Target, a NIPSNAP domain-containing protein: MLVEQRTYWLKPGSVSTFLSLYEAEGLAIQAGALGRLLGYYFSETGDLNRVIQLWGFDSFEDRTRRKAILSGNPQWKSFVGRAGSMIERQSTELLTPAPFSPVS

Starting binder, a nanobody (VHH): EVQLLESGGGEVQPGGSLRLSCAASGFTLSSNVMSWYRQAPGKQREWVSTILKSGSALYAESVKGRFTISRDNAKNTLYLQMSSLRAEDTAVYYCAKSRGSGILILPSDLDYWGQGTLVTVKP

The two are predicted to dock like this:
């Protein structure tokens, strides 16, 4: 399994607003397209105002296919249009689970 | 032993309603992510709906606004209220328990399945 870690740095004070909007309008769409949400977190310490997501894929090709389904979804585009102004920076990292990981 | 038993299927006219039940035993239903799937003859199993531990519900676009997933924690039972039924909703409906934590919608990530209950929407 391939794991993608996505990190958003949100505008200060917008974490609760972003999470509420995502749960109401984005979560079902993204999870339905990508298939495996392994974890969704917000920062308690360190660089504040971060949201950290872990998504699972069978392969890089699986990730490419599912990302295309997501990006082509009109309801997803609408959500991104409403939520995107709260995101100041984002990054992605592709990870391989260690053999002892709860997710492998 | 974990068991899931679906019931409530039957024949219905287009536009009609049915409520499916899934009795769970061997685990606490509210402590797990639970899902409904369906399989029409000759088709792959299709995700229908998921209820999170929080009680929040997720729906496939094809059923959003027509179907409602819910649970009764005292009865350890999952429900799917179906309304405005269409011919394309004809399928065997399955409830399923997700493996571990997370929102796992792919059938390969589900640990336990019921035997299914048939819903037929008449032409």

The site ran from a target helix bearing Glu23, Leu27, Ala28 and Ala31, through the loop residue Gly35, into a strand bearing Arg36 and Leu37, with the helical Arg66 nearby. Residues are numbered sequentially along each chain, not by an antibody scheme. All structures and outcomes described here were predicted by computation, and none was measured.

In the starting binder, Ser56 of CDR2 hydrogen-bonded to target Glu23, and Leu58 lay against target Leu27 and Ala28. In CDR3, Ile103 and Ile105 made backbone hydrogen bonds with target Leu37 and Gly35, respectively, while Leu104, Leu106 and Asp109 gathered around target Arg36.

With tyrosine 59 changed to leucine in CDR2, the binder was predicted to outperform the starting design. Both side chains only grazed target Ala28, so the contacts did not explain the gain. Leu59 was carried forward.

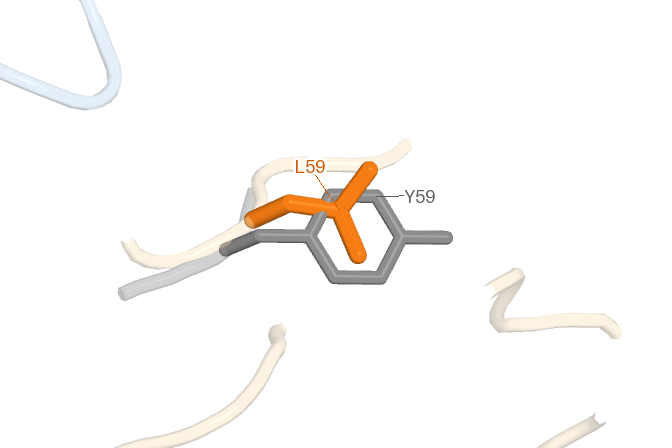
Tyrosine 59 to leucine, with the old side chain gray and the new one orange; target residues, blue in close-ups, are too distant to appear here. Throughout, dashed lines are the polar contacts of just the one model drawn; some don't hold up in repeat predictions, and the text doesn't count them.

Changing isoleucine 103 to methionine in CDR3 rendered the binder far less potent in predicted binding than the best design so far. Ile103 had rested on target Leu27 and Leu37 while pairing with the Leu37 backbone, and the variant could not be placed reliably. A rigid, β-branched side chain may have supported this strand-like pairing better than flexible methionine. Ile103 was retained.

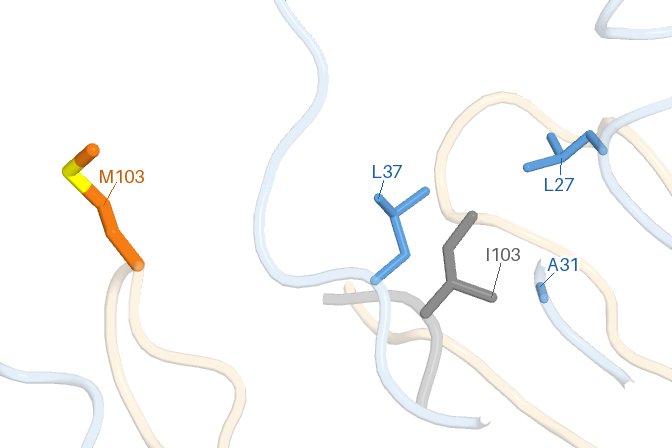
Isoleucine 103 to methionine, overlaid on the earlier design's pose, with target Leu27, Ala31 and Leu37.

When leucine 106 was changed to valine in CDR3, the computed affinity fell sharply. Leu106 had contacted target Gly35, Arg36 and Arg66, whereas the variant had no dependable binding mode. Valine is shorter and branches closer to the backbone, so it may have failed to reach the arginine side chains. Leu106 stayed.

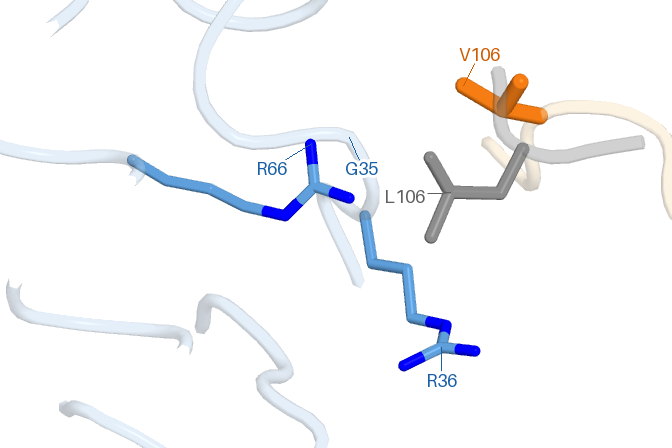
Leucine 106 to valine, overlaid on the earlier design's pose, with target Gly35, Arg36 and Arg66.

Introducing serine 56 to isoleucine, leucine 58 to phenylalanine and leucine 106 to glutamine together greatly lowered the predicted affinity and left the pose uncertain. The set removed the hydroxyl at the contact with target Glu23, enlarged the side chain facing target Leu27 and Ala28, and made position 106 polar. Any of these could have contributed, and none was kept.

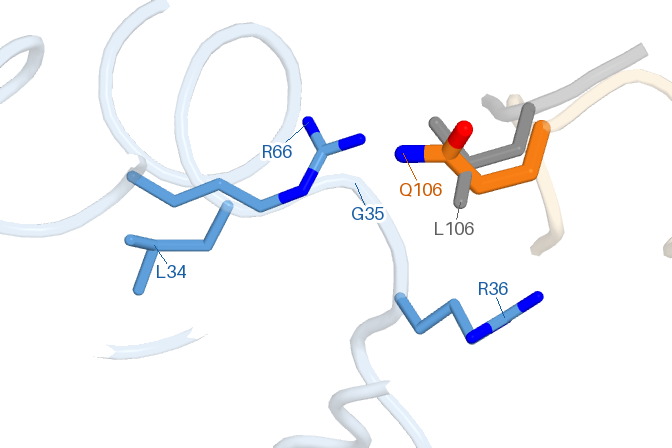
Leucine 106 to glutamine, overlaid on the earlier design's pose, with target Leu34, Gly35, Arg36 and Arg66.

With glycine 102 changed to phenylalanine in CDR3, the modelled binder outperformed the best design so far. Glycine had only brushed target Leu37 and Leu38. The new ring settled against target Leu38 and Val103, and binder Ile105 gained a contact with target Gly32. The benefit probably came from covering hydrophobic surface that glycine, lacking a side chain, had left open. Phe102 was carried forward.

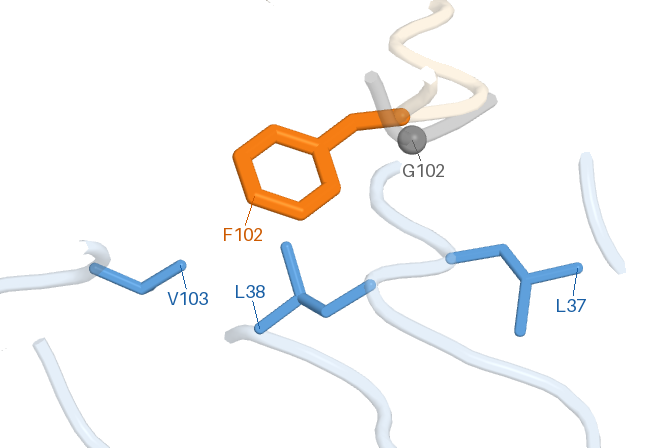
Glycine 102 to phenylalanine, with target Leu37, Leu38 and Val103.

Combining leucine 59 to tyrosine, serine 101 to glycine and leucine 110 to methionine made the binder less potent in predicted binding. Position 59 still skimmed target Ala28, and the two CDR3 positions had no stable target contact before or after. Binder Arg99, however, came close to the like-charged target Arg36. That repulsion or the loss of the previously favorable Leu59 may have mattered, but the effects were not separated. The set was dropped.

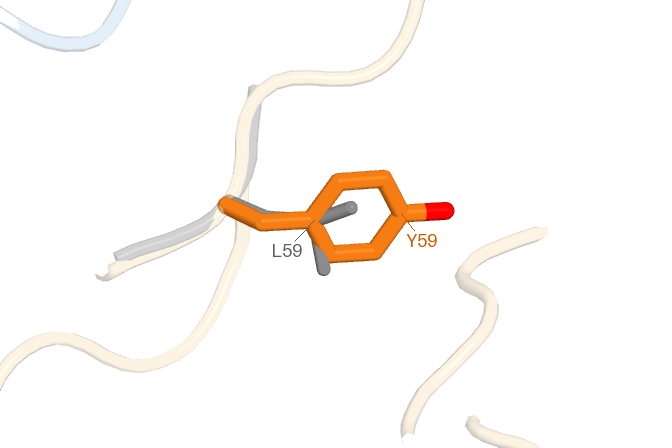
Leucine 59 to tyrosine, with no target residue near enough to be drawn.

With methionine 34 to isoleucine, leucine 104 to phenylalanine and leucine 110 to methionine introduced, the predicted affinity rose. Leu104 had contacted target Arg36, and Phe104 reached both Arg36 and Leu38, while Glu61 in the binder framework gained a contact with target Gln75. Positions 34, in CDR1, and 110 made no lasting target contact. An aromatic ring can lie against both arginine and leucine, making Phe104 a plausible contributor, although it was not introduced alone. All three substitutions were carried forward.

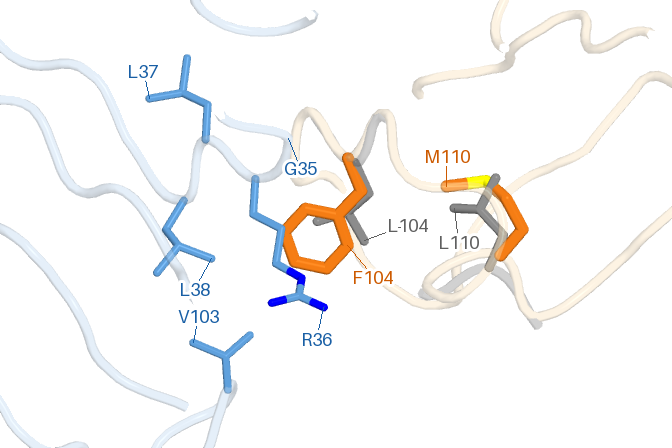
Leucine 104 to phenylalanine and leucine 110 to methionine, with target Gly35 through Leu38 and Val103.

Changing isoleucine 105 to asparagine in CDR3 greatly reduced the computed affinity. Ile105 had covered target Ala31, Gly32 and Gly35 and hydrogen-bonded to the Gly35 backbone, but Asn105 made only marginal contact with Gly35. Binder Glu61 also lost its hydrogen bond to target Asn73 and its contact with Gln75, and binder Leu106 left target Arg66. A polar amide seemed poorly suited to this alanine and glycine surface, and Ile105 was retained.

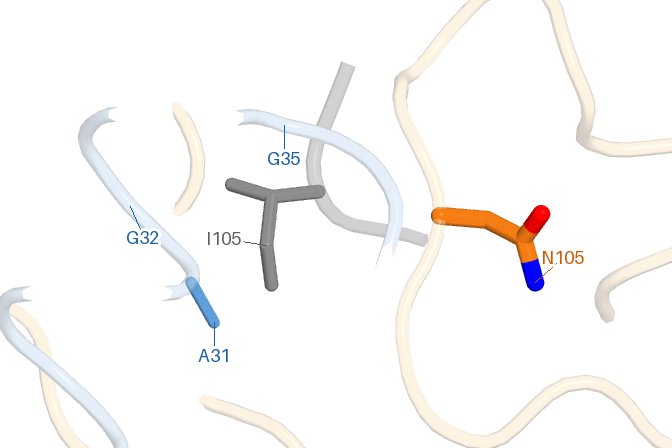
Isoleucine 105 to asparagine, with target Ala31, Gly32 and Gly35.

With serine 108 changed to arginine in CDR3, the binder roughly matched the best design so far in the predictions. Serine had made no persistent target contact. Arginine formed a salt bridge with target Asp58 but also approached target Arg36 and Arg66, so attraction and repulsion may have cancelled. The substitution was not adopted.

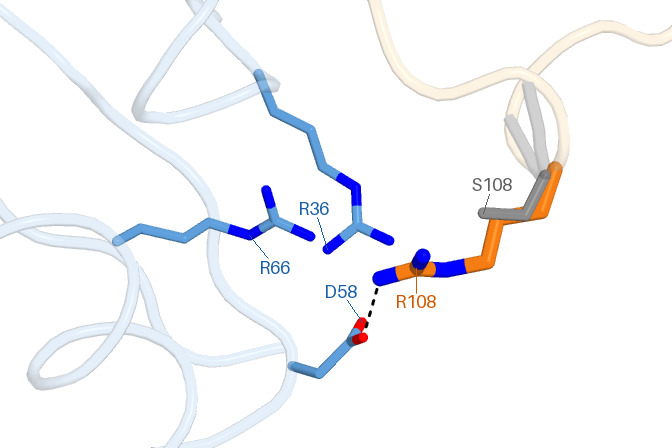
Serine 108 to arginine, with target Arg36, Asp58 and Arg66.

Together, leucine 59 to tyrosine, serine 101 to glycine and phenylalanine 104 to leucine rendered the binder far less potent in modelled binding. Position 104 kept target Arg36 but lost Leu38, and binder Glu61 lost its hydrogen bond to target Asn73. Contacts at positions 59 and 101 were unchanged. The result was consistent with a role for the Phe104 ring without isolating it, and the variant was set aside.

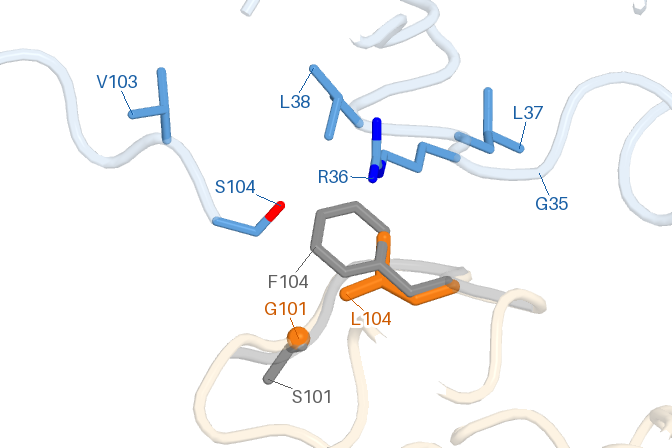
Phenylalanine 104 to leucine and serine 101 to glycine, with target Gly35 through Leu38, Val103 and Ser104.

When aspartate 109 was changed to tyrosine in CDR3, the predicted affinity fell steeply. Asp109 had lain against target Arg36 and formed a salt bridge with it, and no reliable pose emerged for the variant. Loss of the negative charge, the added bulk or both may have been responsible. Asp109 was kept.

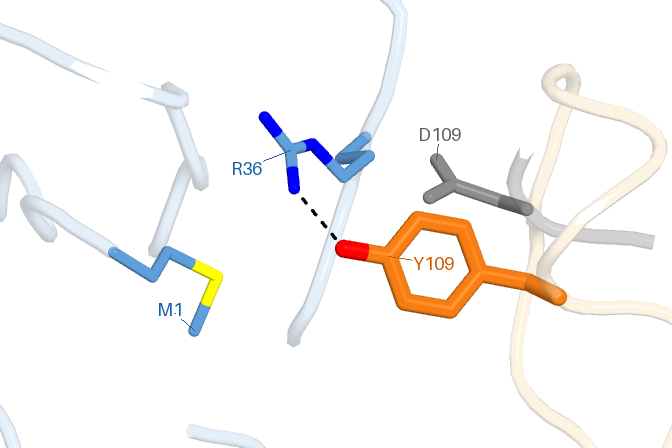
Aspartate 109 to tyrosine, with target Met1 and Arg36.

Introducing leucine 106 to glutamine on its own lowered the expected affinity. Glutamine preserved the contacts with target Gly35, Arg36 and Arg66 and added a hydrogen bond to Arg36. However, binder Ile105 no longer packed against target Gly35, and binder Arg99 drew near target Arg36. Glutamine apparently had enough reach, but its hydrogen bond may not have repaid the cost of partly burying a polar group. Leu106 again stayed.

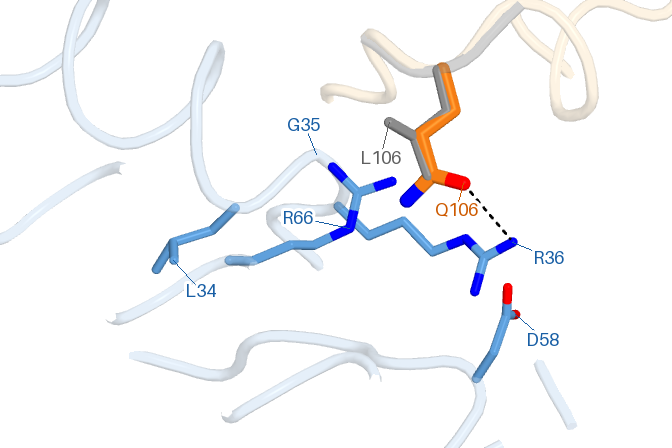
Leucine 106 to glutamine, with target Leu34, Gly35, Arg36, Asp58 and Arg66.

With phenylalanine 104 changed to aspartate, the binder was predicted to underperform the best design so far by a wide margin. Aspartate formed a salt bridge with target Arg36 but gave up Leu38. Binder Asp109 stopped packing against Arg36, Leu106 lost target Arg66, and Glu61 lost its bond to target Asn73. New contacts from binder Glu61 to target Ile29 and from binder Ile103 to target Leu27 did not compensate. Nonpolar coverage appeared to matter more here than charge pairing, and Phe104 was retained.

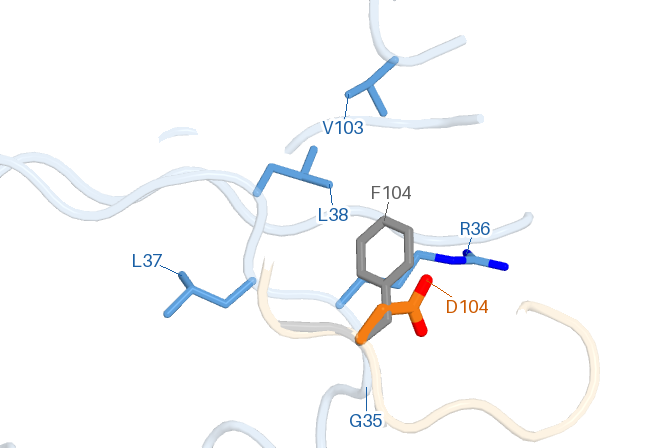
Phenylalanine 104 to aspartate, with target Gly35 through Leu38 and Val103.

Changing isoleucine 105 to serine left the binder far less potent in computed binding. Serine only grazed target Gly35, losing the backbone hydrogen bond and the contacts with Ala31 and Gly32. Binder Phe104 moved from target Arg36 and Leu38 onto those vacated helix residues, and binder Ile103 picked up target Gly39. As with asparagine, this suggested that a hydrophobic side chain at position 105 held the loop in place. The substitution was not kept.

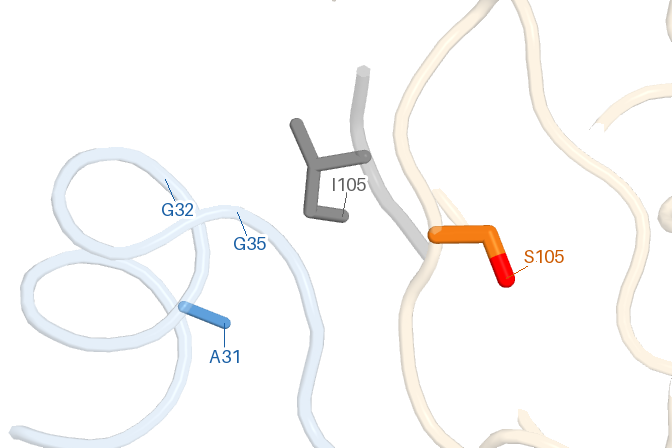
Isoleucine 105 to serine, with target Ala31, Gly32 and Gly35.

With leucine 58 to tryptophan, phenylalanine 104 to methionine and aspartate 109 to serine introduced, the predicted affinity dropped greatly, and the binder could not be positioned with confidence. The set added bulk opposite target Leu27 and Ala28, removed the ring spanning target Arg36 and Leu38, and took away the charge paired with Arg36. The individual costs could not be assigned, and the variant was discarded.

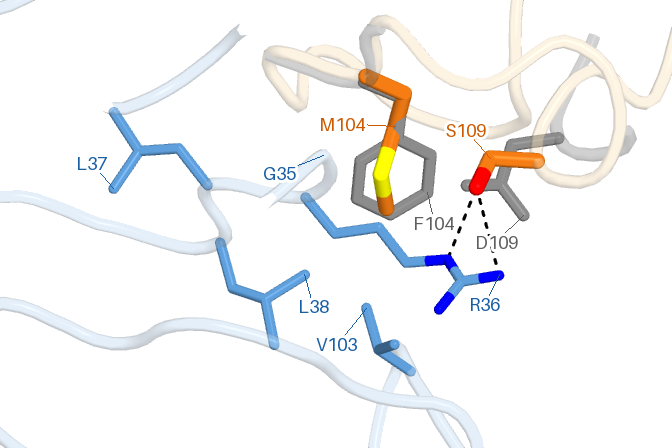
Phenylalanine 104 to methionine and aspartate 109 to serine, with target Gly35 through Leu38 and Val103.

Changing serine 108 to glycine lowered the modelled affinity. Neither residue contacted the target steadily, so the contacts offered no explanation. Since arginine had been tolerated here, the extra backbone flexibility of glycine was one possible cause. Ser108 remained.

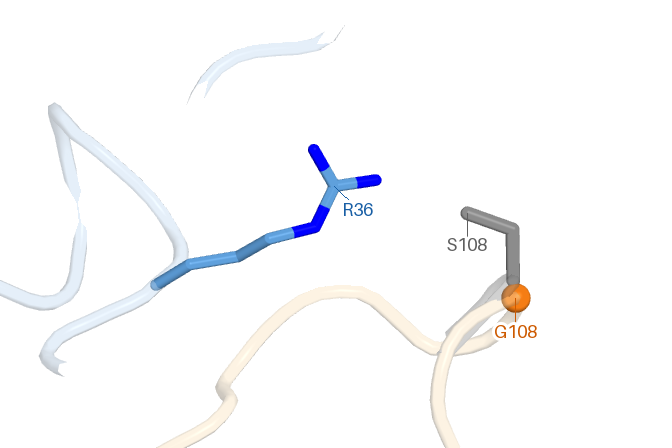
Serine 108 to glycine, with target Arg36.

With aspartate 109 changed to glutamate, the binder was predicted to underperform the best design so far. Both residues lay against target Arg36 and formed a salt bridge with it, so no lost contact accounted for the difference. The longer, more flexible side chain may have made the same pairing at greater conformational cost. Asp109 was retained.

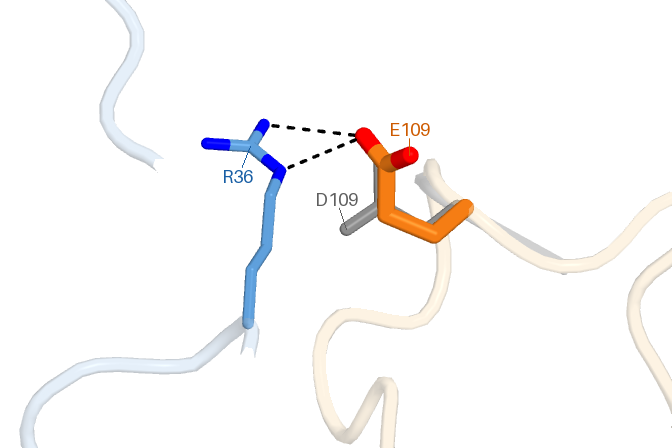
Aspartate 109 to glutamate, with target Arg36.

The best design overall carried methionine 34 to isoleucine, tyrosine 59 to leucine, glycine 102 to phenylalanine, leucine 104 to phenylalanine and leucine 110 to methionine. It was predicted to bind far better than the starting design, and its interface was modelled with confidence.

Final binder: EVQLLESGGGEVQPGGSLRLSCAASGFTLSSNVISWYRQAPGKQREWVSTILKSGSALLAESVKGRFTISRDNAKNTLYLQMSSLRAEDTAVYYCAKSRGSFIFILPSDMDYWGQGTLVTVKP

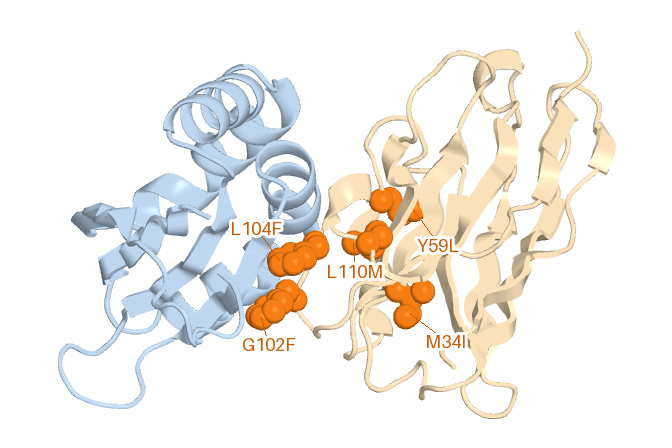
The final complex, with the target pale blue, the binder pale orange and the side chains that differ from the start as orange spheres.

Overall, the predictions favored a hydrophobic CDR3 segment laid along target Gly35 through Leu38 and secured by backbone hydrogen bonds from positions 103 and 105. Isoleucine was preferred at both, with Ile105 also covering target Ala31 and Gly32. Aromatic rings were favored at binder position 102, against target Leu38 and Val103, and at 104, across target Arg36 and Leu38. Leucine suited position 106, beside target Arg36 and Arg66, and the short acidic aspartate suited 109, paired with Arg36. Outside CDR3, binder Ser56, Leu58 and the framework residue Trp47 met the helix spanning target Glu23 to Gly32, and binder Glu61 reached target Asn73 and Gln75, although none of these was varied alone. Leucine was preferred to tyrosine at binder position 59 despite minimal contact.

The predictions disfavored polar side chains at binder positions 104 to 106, even those that added a hydrogen bond or salt bridge. They also argued against methionine at 103, valine at 106, glycine at 108, and a longer acid or an uncharged ring in place of Asp109.